# Editing a nanobody against a Paenibacillus kinase

The target is a kinase from Paenibacillus, possibly a single domain of it: MNDTFEVGSLVMAEYKTGIYTGEVVEHSPSGKLAVKILAVVKHPTQGDLHHPMDPDVPFFHQRRALAYQEIALMPRHTIKPFSGSVQDYRASLEKSLQAEMNKLRQTVQWAERSLQELEQLQKDYAVLK

The starting nanobody, numbered sequentially along its chain, is: QVQLVESGGGVVQPGRSLRLSCAASGFDFRLYEMGWYRQAPGKQRELVASIYSSGGYANYADSVKGRFTISRDNSKNTMYLQMNSLKPEDTAVYYCATDNWGDSDDVEYWGQGTQVTVSS

A model of the two together, with the target as the first chain:
Amino acid sequence: MNDTFEVGSLVMAEYKTGIYTGEVVEHSPSGKLAVKILAVVKHPTQGDLHHPMDPDVPFFHQRRALAYQEIALMPRHTIKPFSGSVQDYRASLEKSLQAEMNKLRQTVQWAERSLQELEQLQKDYAVLK
Amino acid sequence: QVQLVESGGGVVQPGRSLRLSCAASGFDFRLYEMGWYRQAPGKQRELVASIYSSGGYANYADSVKGRFTISRDNSKNTMYLQMNSLKPEDTAVYYCATDNWGDSDDVEYWGQGTQVTVSS
């Protein structure tokens, strides 16, 4: 991997759990890279990332995806070269949002089914000696 | 040299309003997400509000939703916190910071703080 991605390079980068394709536009003195967003690969996760799966936190973050051509500072370790075709931003945003929503719906369904089994077991255990 | 300078704190009665300002210099303010933290006596410093670098989206702690509004003016390198319907529980030193997901250990730059006191 190239550790010094040139200005103009296409990259894939992670920003606060979201994954994007973008273009390097500036090197920061702090060693981060300024990346201009072109498409959304993975929509960011909601909530408090230091307490995953915990809905009862004092600060539950609503995290929107970075906007088209928005520039964000990316830590170098999150950046990889990208050589594919860049997707249309609006299409990529909708697709990534739906994927994240579907993943969460599946988790909710699983948790509800699992809870139903435990509620039955609770009744079963109550008749044990 | 990076500086974050808060202003606008003071002593106010419950139900009143204050507006905090944070003047930034020494770095490219446009590229940083920013936040307001507060630390009440005997408590740990907590994130109150954060705002994306573009200014289009903000997040709030549950305790301040509907009462506080964060904003920024990137042309003036300034961030604001409008605090309405203030309660004694809002009494704290308020800090401007580069926001990093609500974790104070990830904050790159801190301001010096401004005291807000809400009392009868």

Every structure and outcome here comes from computational prediction, and none has been confirmed by experiment.

## CDR1 and the target's Tyr15 and Lys16

The first mutant combines E33W in CDR1 with D99E in CDR3, and it ranks lower than the start. The binder's Glu33 rests against the target's Tyr15 and Lys16 and forms a salt bridge with the lysine, which the binder's Asp99 only grazes. The mutant cannot be placed reliably on the target. Losing the salt bridge is a plausible cause, though either edit could contribute, and neither is kept.

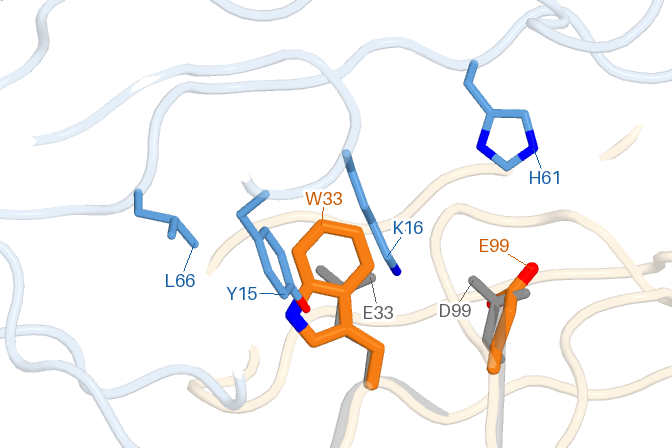
E33W and D99E are laid onto the earlier pose near target Tyr15, Lys16, His61 and Leu66, with old side chains gray, new ones orange and target residues blue. Dashes in these pictures mark polar contacts in a single prediction; some don't hold up in repeat predictions, and the text doesn't count them.

D28T with E33D, both in CDR1, is computed to be favorable. The binder's Asp28 sits near the target's Glu26, like charge beside like charge, whereas neutral Thr28 makes no lasting contact. Asp33, one methylene shorter than glutamate, keeps the salt bridge to target Lys16 and hydrogen-bonds to target Tyr15. The gain may come from relieved repulsion, the new hydrogen bond or both. This mutant becomes the best design so far.

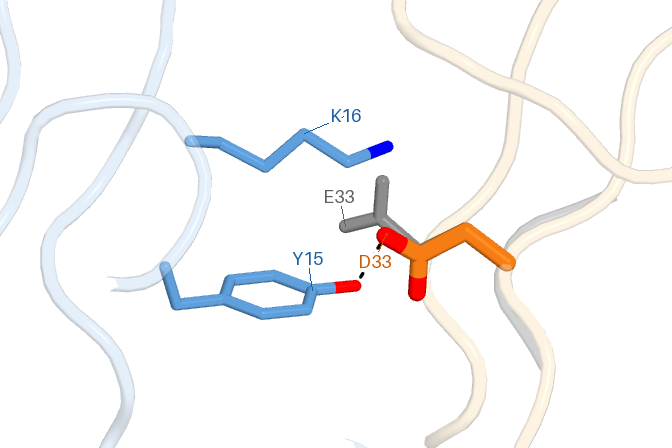
E33D is shown with target Tyr15 and Lys16.

## CDR2 and the target loop from Phe59 to Arg64

S50R, alone in CDR2, is predicted to be severely damaging. The binder's small Ser50 just brushes the target's Phe59 and His61, and with arginine there the complex has no dependable arrangement. A long, positive side chain may be hard to accommodate near a surface that already carries lysine and arginine. Ser50 stays.

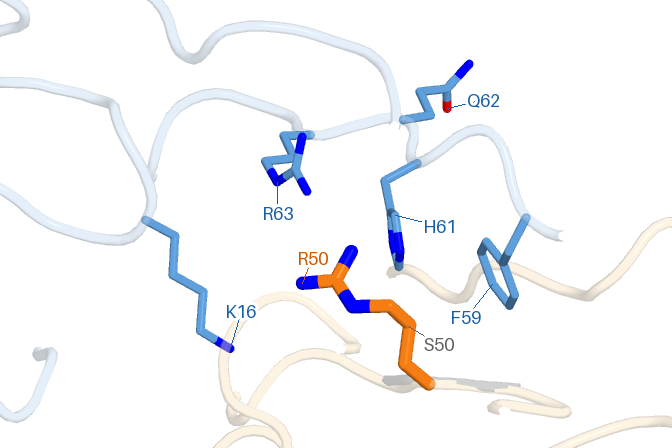
S50R is shown with target Lys16, Phe59, His61, Gln62 and Arg63.

The CDR2 pair Y57F and N59L ranks far lower than the best design so far. The binder's Tyr57 lies against target Gln62 and Arg64 and hydrogen-bonds to Gln62. Its Asn59 touches target Phe59 and Gln62 and hydrogen-bonds to the Gln62 backbone. Both edits roughly preserve size while removing a polar group, so either lost bond could matter, but the mutant's placement is too uncertain to tell. Both are dropped.

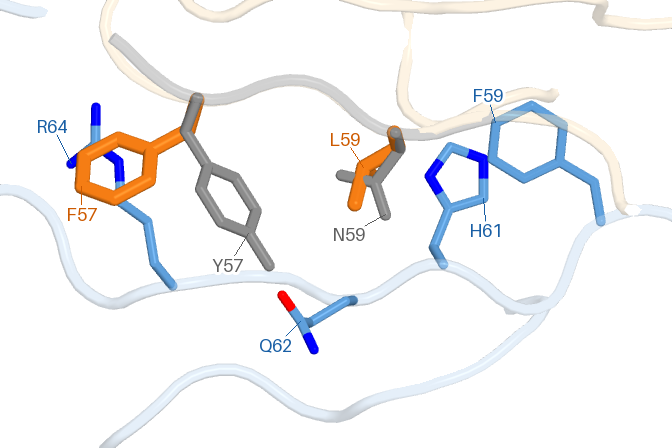
Y57F and N59L are laid onto the earlier pose beside target Phe59, His61, Gln62 and Arg64.

## Contacts around the target's Arg64, Lys32 and Lys16

Combining S54N in CDR2 with E108Q in CDR3 is computed to be strongly unfavorable. The binder's Ser54 hydrogen-bonds to target Arg64, and its Glu108 forms a salt bridge with target Lys32. The edits look mild, yet no trustworthy pose emerges. Glutamine has nearly the shape of glutamate without its charge, so the missing salt bridge is a reasonable suspect, although S54N may share responsibility. Neither edit is kept.

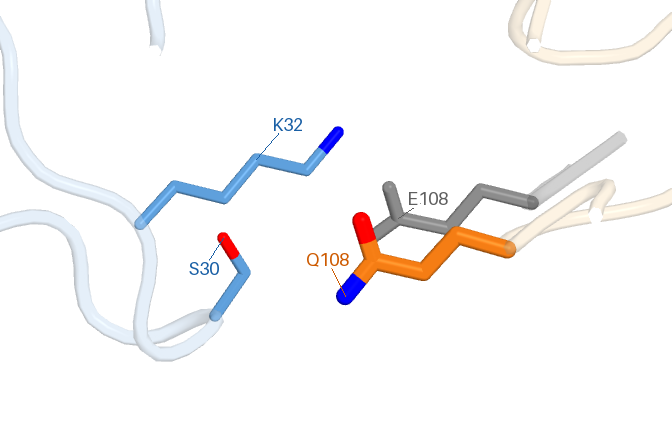
E108Q is shown with target Ser30 and Lys32.

D33W in CDR1 with N59M in CDR2 is predicted to be very harmful. Tryptophan lacks the carboxylate that links the binder's Asp33 to target Tyr15 and Lys16, and methionine lacks the amide with which Asn59 can bond to the target's Gln62 backbone. The nanobody's position becomes uncertain, and the mutant is discarded. Positions 33 and 59 appear to favor polar side chains, although paired edits cannot apportion the loss.

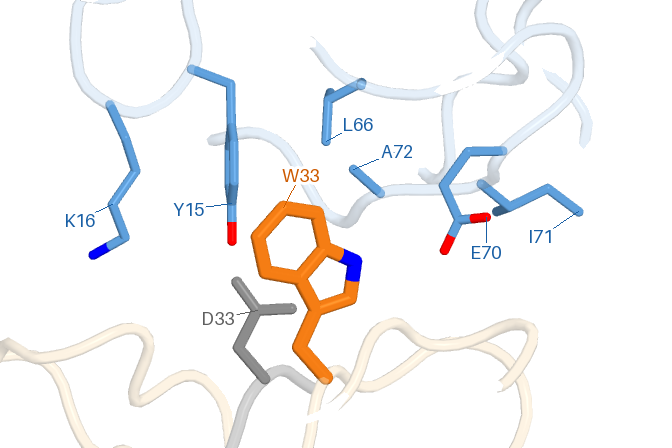
D33W is shown among target Tyr15, Lys16, Leu66, Glu70, Ile71 and Ala72.

A mutant carrying Y32W in CDR1 and E108Y in CDR3 ranks far lower. The binder's Tyr32 leans on target Leu73, where a larger ring may not fit, and tyrosine at 108 cannot supply the negative charge that pairs with target Lys32. With no reliable pose for the mutant, both explanations remain inferences. Tyr32 and Glu108 are retained.

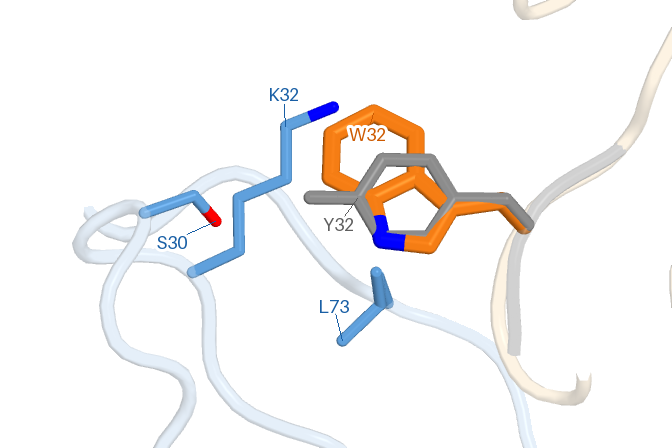
Y32W is shown with target Ser30, Lys32 and Leu73.

## The CDR2 turn and the target's Gln62 and Arg64

Y57L in CDR2 with G102A in CDR3 is predicted to be helpful. Leu57 gives up the tyrosine's hydrogen bond to target Gln62 but still nestles against Gln62 and Arg64, so that bond appears dispensable. The binder's Gly102 grazes target His61, and Ala102 lightly reaches target His50 as well. These contacts do not clearly explain the gain. Both edits enter the best design so far.

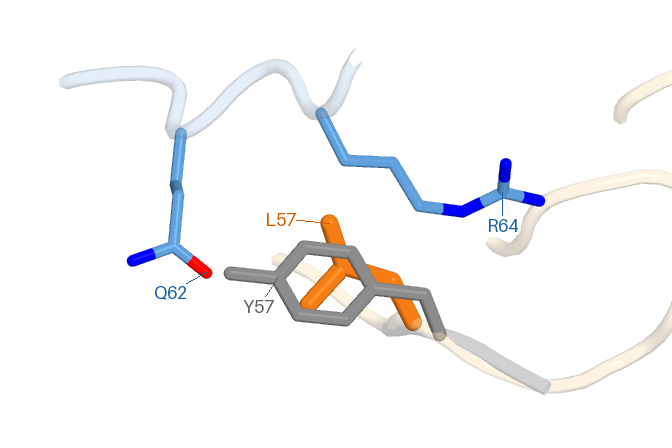
Y57L is shown with target Gln62 and Arg64.

On its own, S54R in CDR2 is predicted to be tolerated, leaving the ranking about the same. The serine's hydrogen bond to target Arg64 disappears, and the binder's new arginine lies against target Glu70 in a salt bridge. One polar interaction seems to pay for the other, a reminder that a new salt bridge need not be a net gain. The design keeps Ser54.

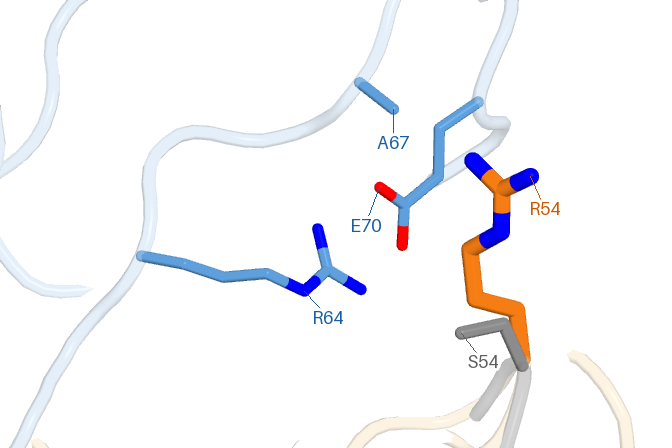
S54R is shown with target Arg64, Ala67 and Glu70.

G56D, also alone in CDR2, is computed to be strongly favorable. The binder's Gly56 has no side chain and no consistent contact, whereas Asp56 sits against target Arg64 and forms a salt bridge with it. Here the gain belongs to a single edit, and it probably comes from giving a positive target residue a negative partner at a previously unused position. Asp56 joins the best design so far.

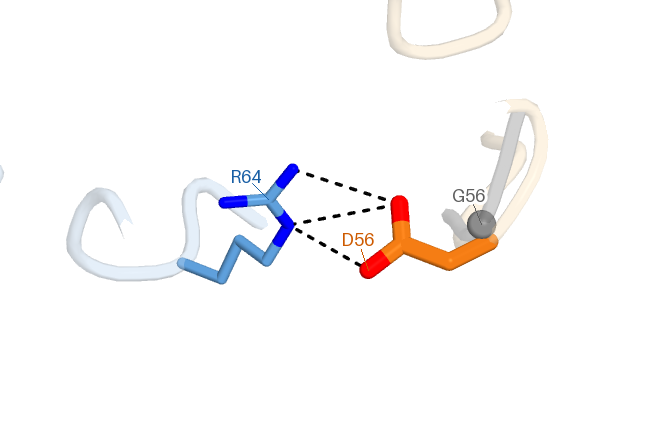
G56D is shown with target Arg64.

## CDR3 and CDR2 across the binding face

Together, L57Y in CDR2 and W101Y in CDR3 rank lower. The restored Tyr57 contacts target Arg64 but lacks the leucine's contact with target Gln62. Tyr101, like the tryptophan before it, rests on target Lys16, and it also reaches target Pro75, while the binder's Asp99 gains a salt bridge to Lys16. Weaker packing at 57 or the smaller ring at 101 may outweigh these additions. Neither edit is carried forward.

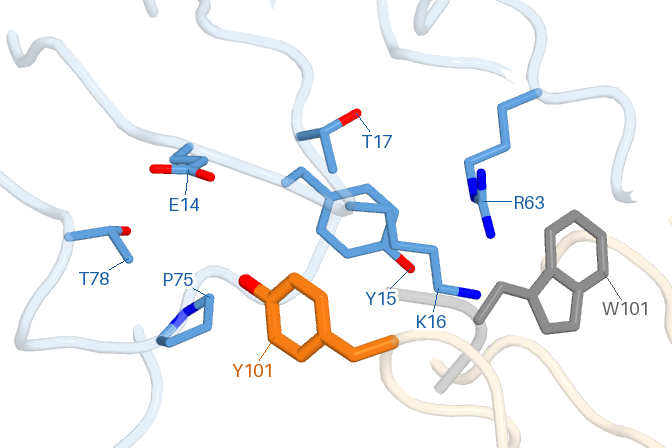
W101Y is shown among target residues including Tyr15, Lys16, Arg63 and Pro75.

S50M in CDR2 with W101P in CDR3 is predicted to be harmless, with no clear change in rank. Met50 settles against target Phe59, which serine only skims. Pro101 trades the tryptophan's contact with target Lys16 for target Lys32 and Pro75. Meanwhile the binder's Asp99 meets Lys16 in a salt bridge, and its Ala102 contacts Pro75. Gains and losses may cancel, so the best design so far stands. Since methionine fits at 50 in this pairing, length alone probably does not explain the result with arginine.

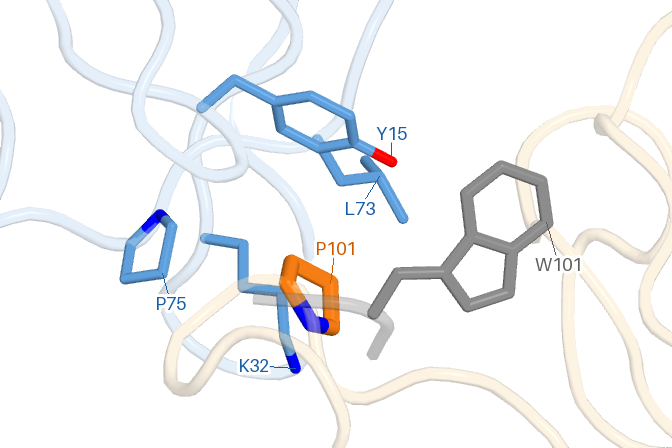
W101P is shown with target Tyr15, Lys32, Leu73 and Pro75, with the old binder laid onto the new pose.

The pairing of L57F in CDR2 and A102R in CDR3 is computed to be unfavorable. Phe57 contacts the same target residues as leucine, Gln62 and Arg64. Ala102 makes only glancing contact with target Lys16 in this design, whereas Arg102 lies against target His50. The contacts offer no clear reason for the decline, though extra positive charge may suit this basic surface poorly. Both edits are set aside.

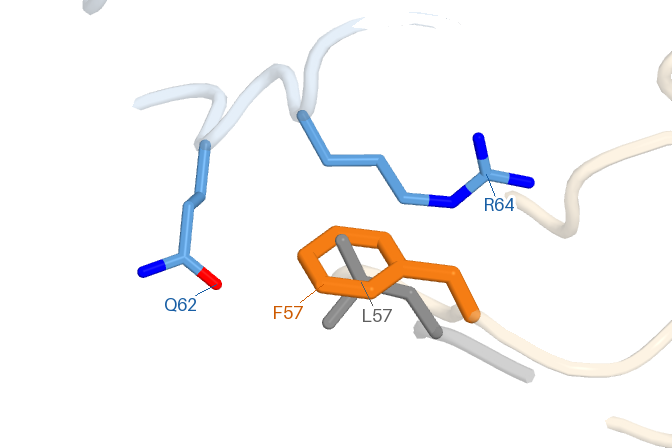
L57F is shown with target Gln62 and Arg64.

N59S in CDR2 with W101E in CDR3 is predicted to diminish binding sharply. Ser59 still touches target Phe59 but loses the asparagine's contacts with target His61 and Gln62, including the backbone hydrogen bond. The binder's Leu57 also leaves Gln62. Glu101 keeps contact with target Lys16, adds target Leu49 and forms a salt bridge with target Arg63. The binder also gains a salt bridge from Asp99 to target Lys16 and a backbone hydrogen bond from Asn100 to target His61. These CDR3 gains apparently cannot offset the losses, and the mutant is dropped.

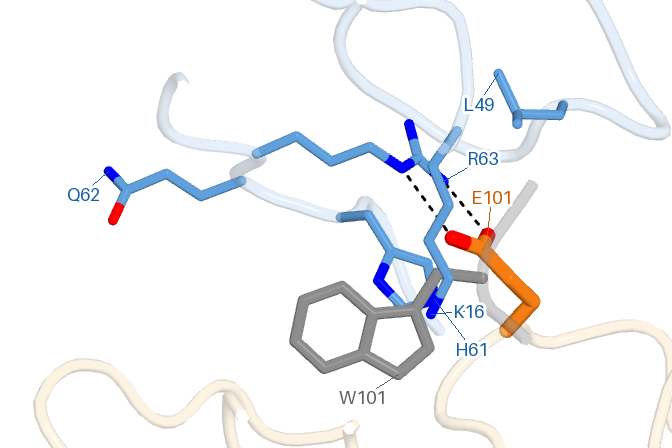
W101E is shown with target Lys16, Leu49, His61, Gln62 and Arg63.

## Packing at the target's Phe59, Gln62, Ile71 and Leu73

N59S by itself ranks far lower than the best design so far. Again the binder's Ser59 retains only target Phe59, losing target His61, Gln62 and the backbone hydrogen bond. This edit is therefore enough for a large drop without W101E. Serine is polar too, but it is probably too short to bridge the gap that asparagine's amide spans. Asn59 stays.

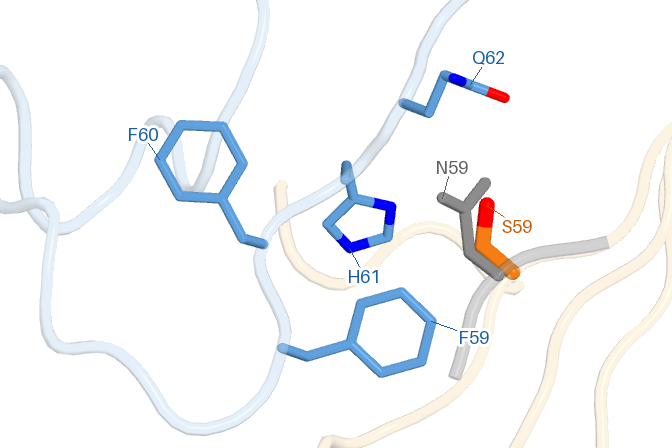
N59S is shown with target Phe59, Phe60, His61 and Gln62.

L31S in CDR1 with L57I in CDR2 is predicted to be highly damaging. The binder's Leu31 covers Ile71 and Leu73 on a target strand, and its Leu57 lies against target Gln62 and Arg64. The mutant has no convincing placement. Small, polar serine would probably leave the hydrophobic patch uncovered, while isoleucine, which branches nearer the backbone, may fit differently from leucine. The effects cannot be separated, and neither edit is kept.

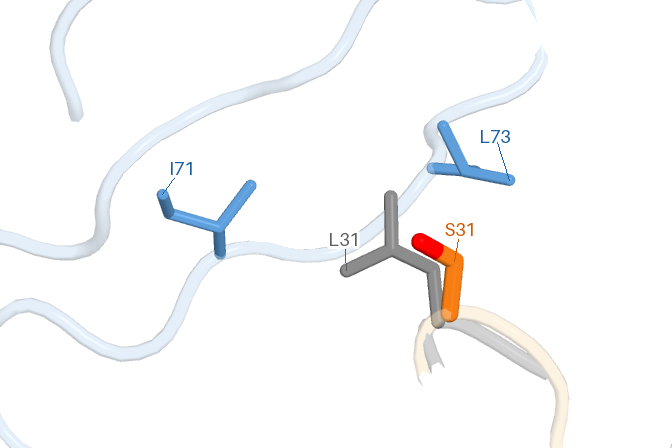
L31S is laid onto the earlier pose beside target Ile71 and Leu73.

## The whole interface

The best design overall carries D28T, E33D, G56D, Y57L and G102A. It ranks far higher than the start, and its interface is predicted with confidence.

Its sequence is: QVQLVESGGGVVQPGRSLRLSCAASGFTFRLYDMGWYRQAPGKQRELVASIYSSGDLANYADSVKGRFTISRDNSKNTMYLQMNSLKPEDTAVYYCATDNWADSDDVEYWGQGTQVTVSS

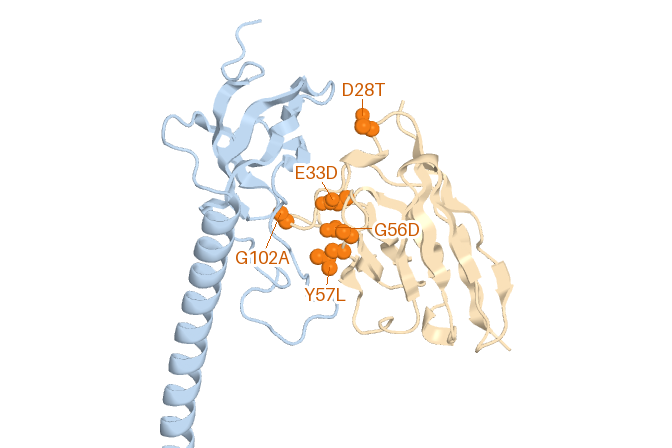
The final complex shows the target in pale blue and the binder in pale orange, with side chains that differ from the start as orange spheres.

The predictions favor a binder that meets this target's positive residues with well-placed acids: Asp33 for target Lys16, Asp56 for target Arg64 and Glu108 for target Lys32. The evidence is cleanest for Asp56, since positions 33 and 108 change only in paired edits. They also strongly favor Asn59, whose amide reaches the backbone of target Gln62.

Around these polar anchors, the favored design sets Leu31 and Tyr32 on the target's hydrophobic strand and Leu57 against target Gln62 and Arg64, though no mutant isolates these positions. The binder's Tyr52 also contacts Arg64, and its framework residues Leu47, Ala61 and Asp62 meet the target's Pro58 and Phe59 segment, all untested by edits. There is some latitude for arginine at 54, and for methionine at 50 paired with proline at 101.

The predictions argue most directly against arginine at binder position 50 and serine at 59. Paired edits also caution against tryptophan at 33, hydrophobic side chains at 59, removing the charge at 108 and shrinking Leu31 to serine, and they suggest keeping position 28 neutral beside the target's Glu26.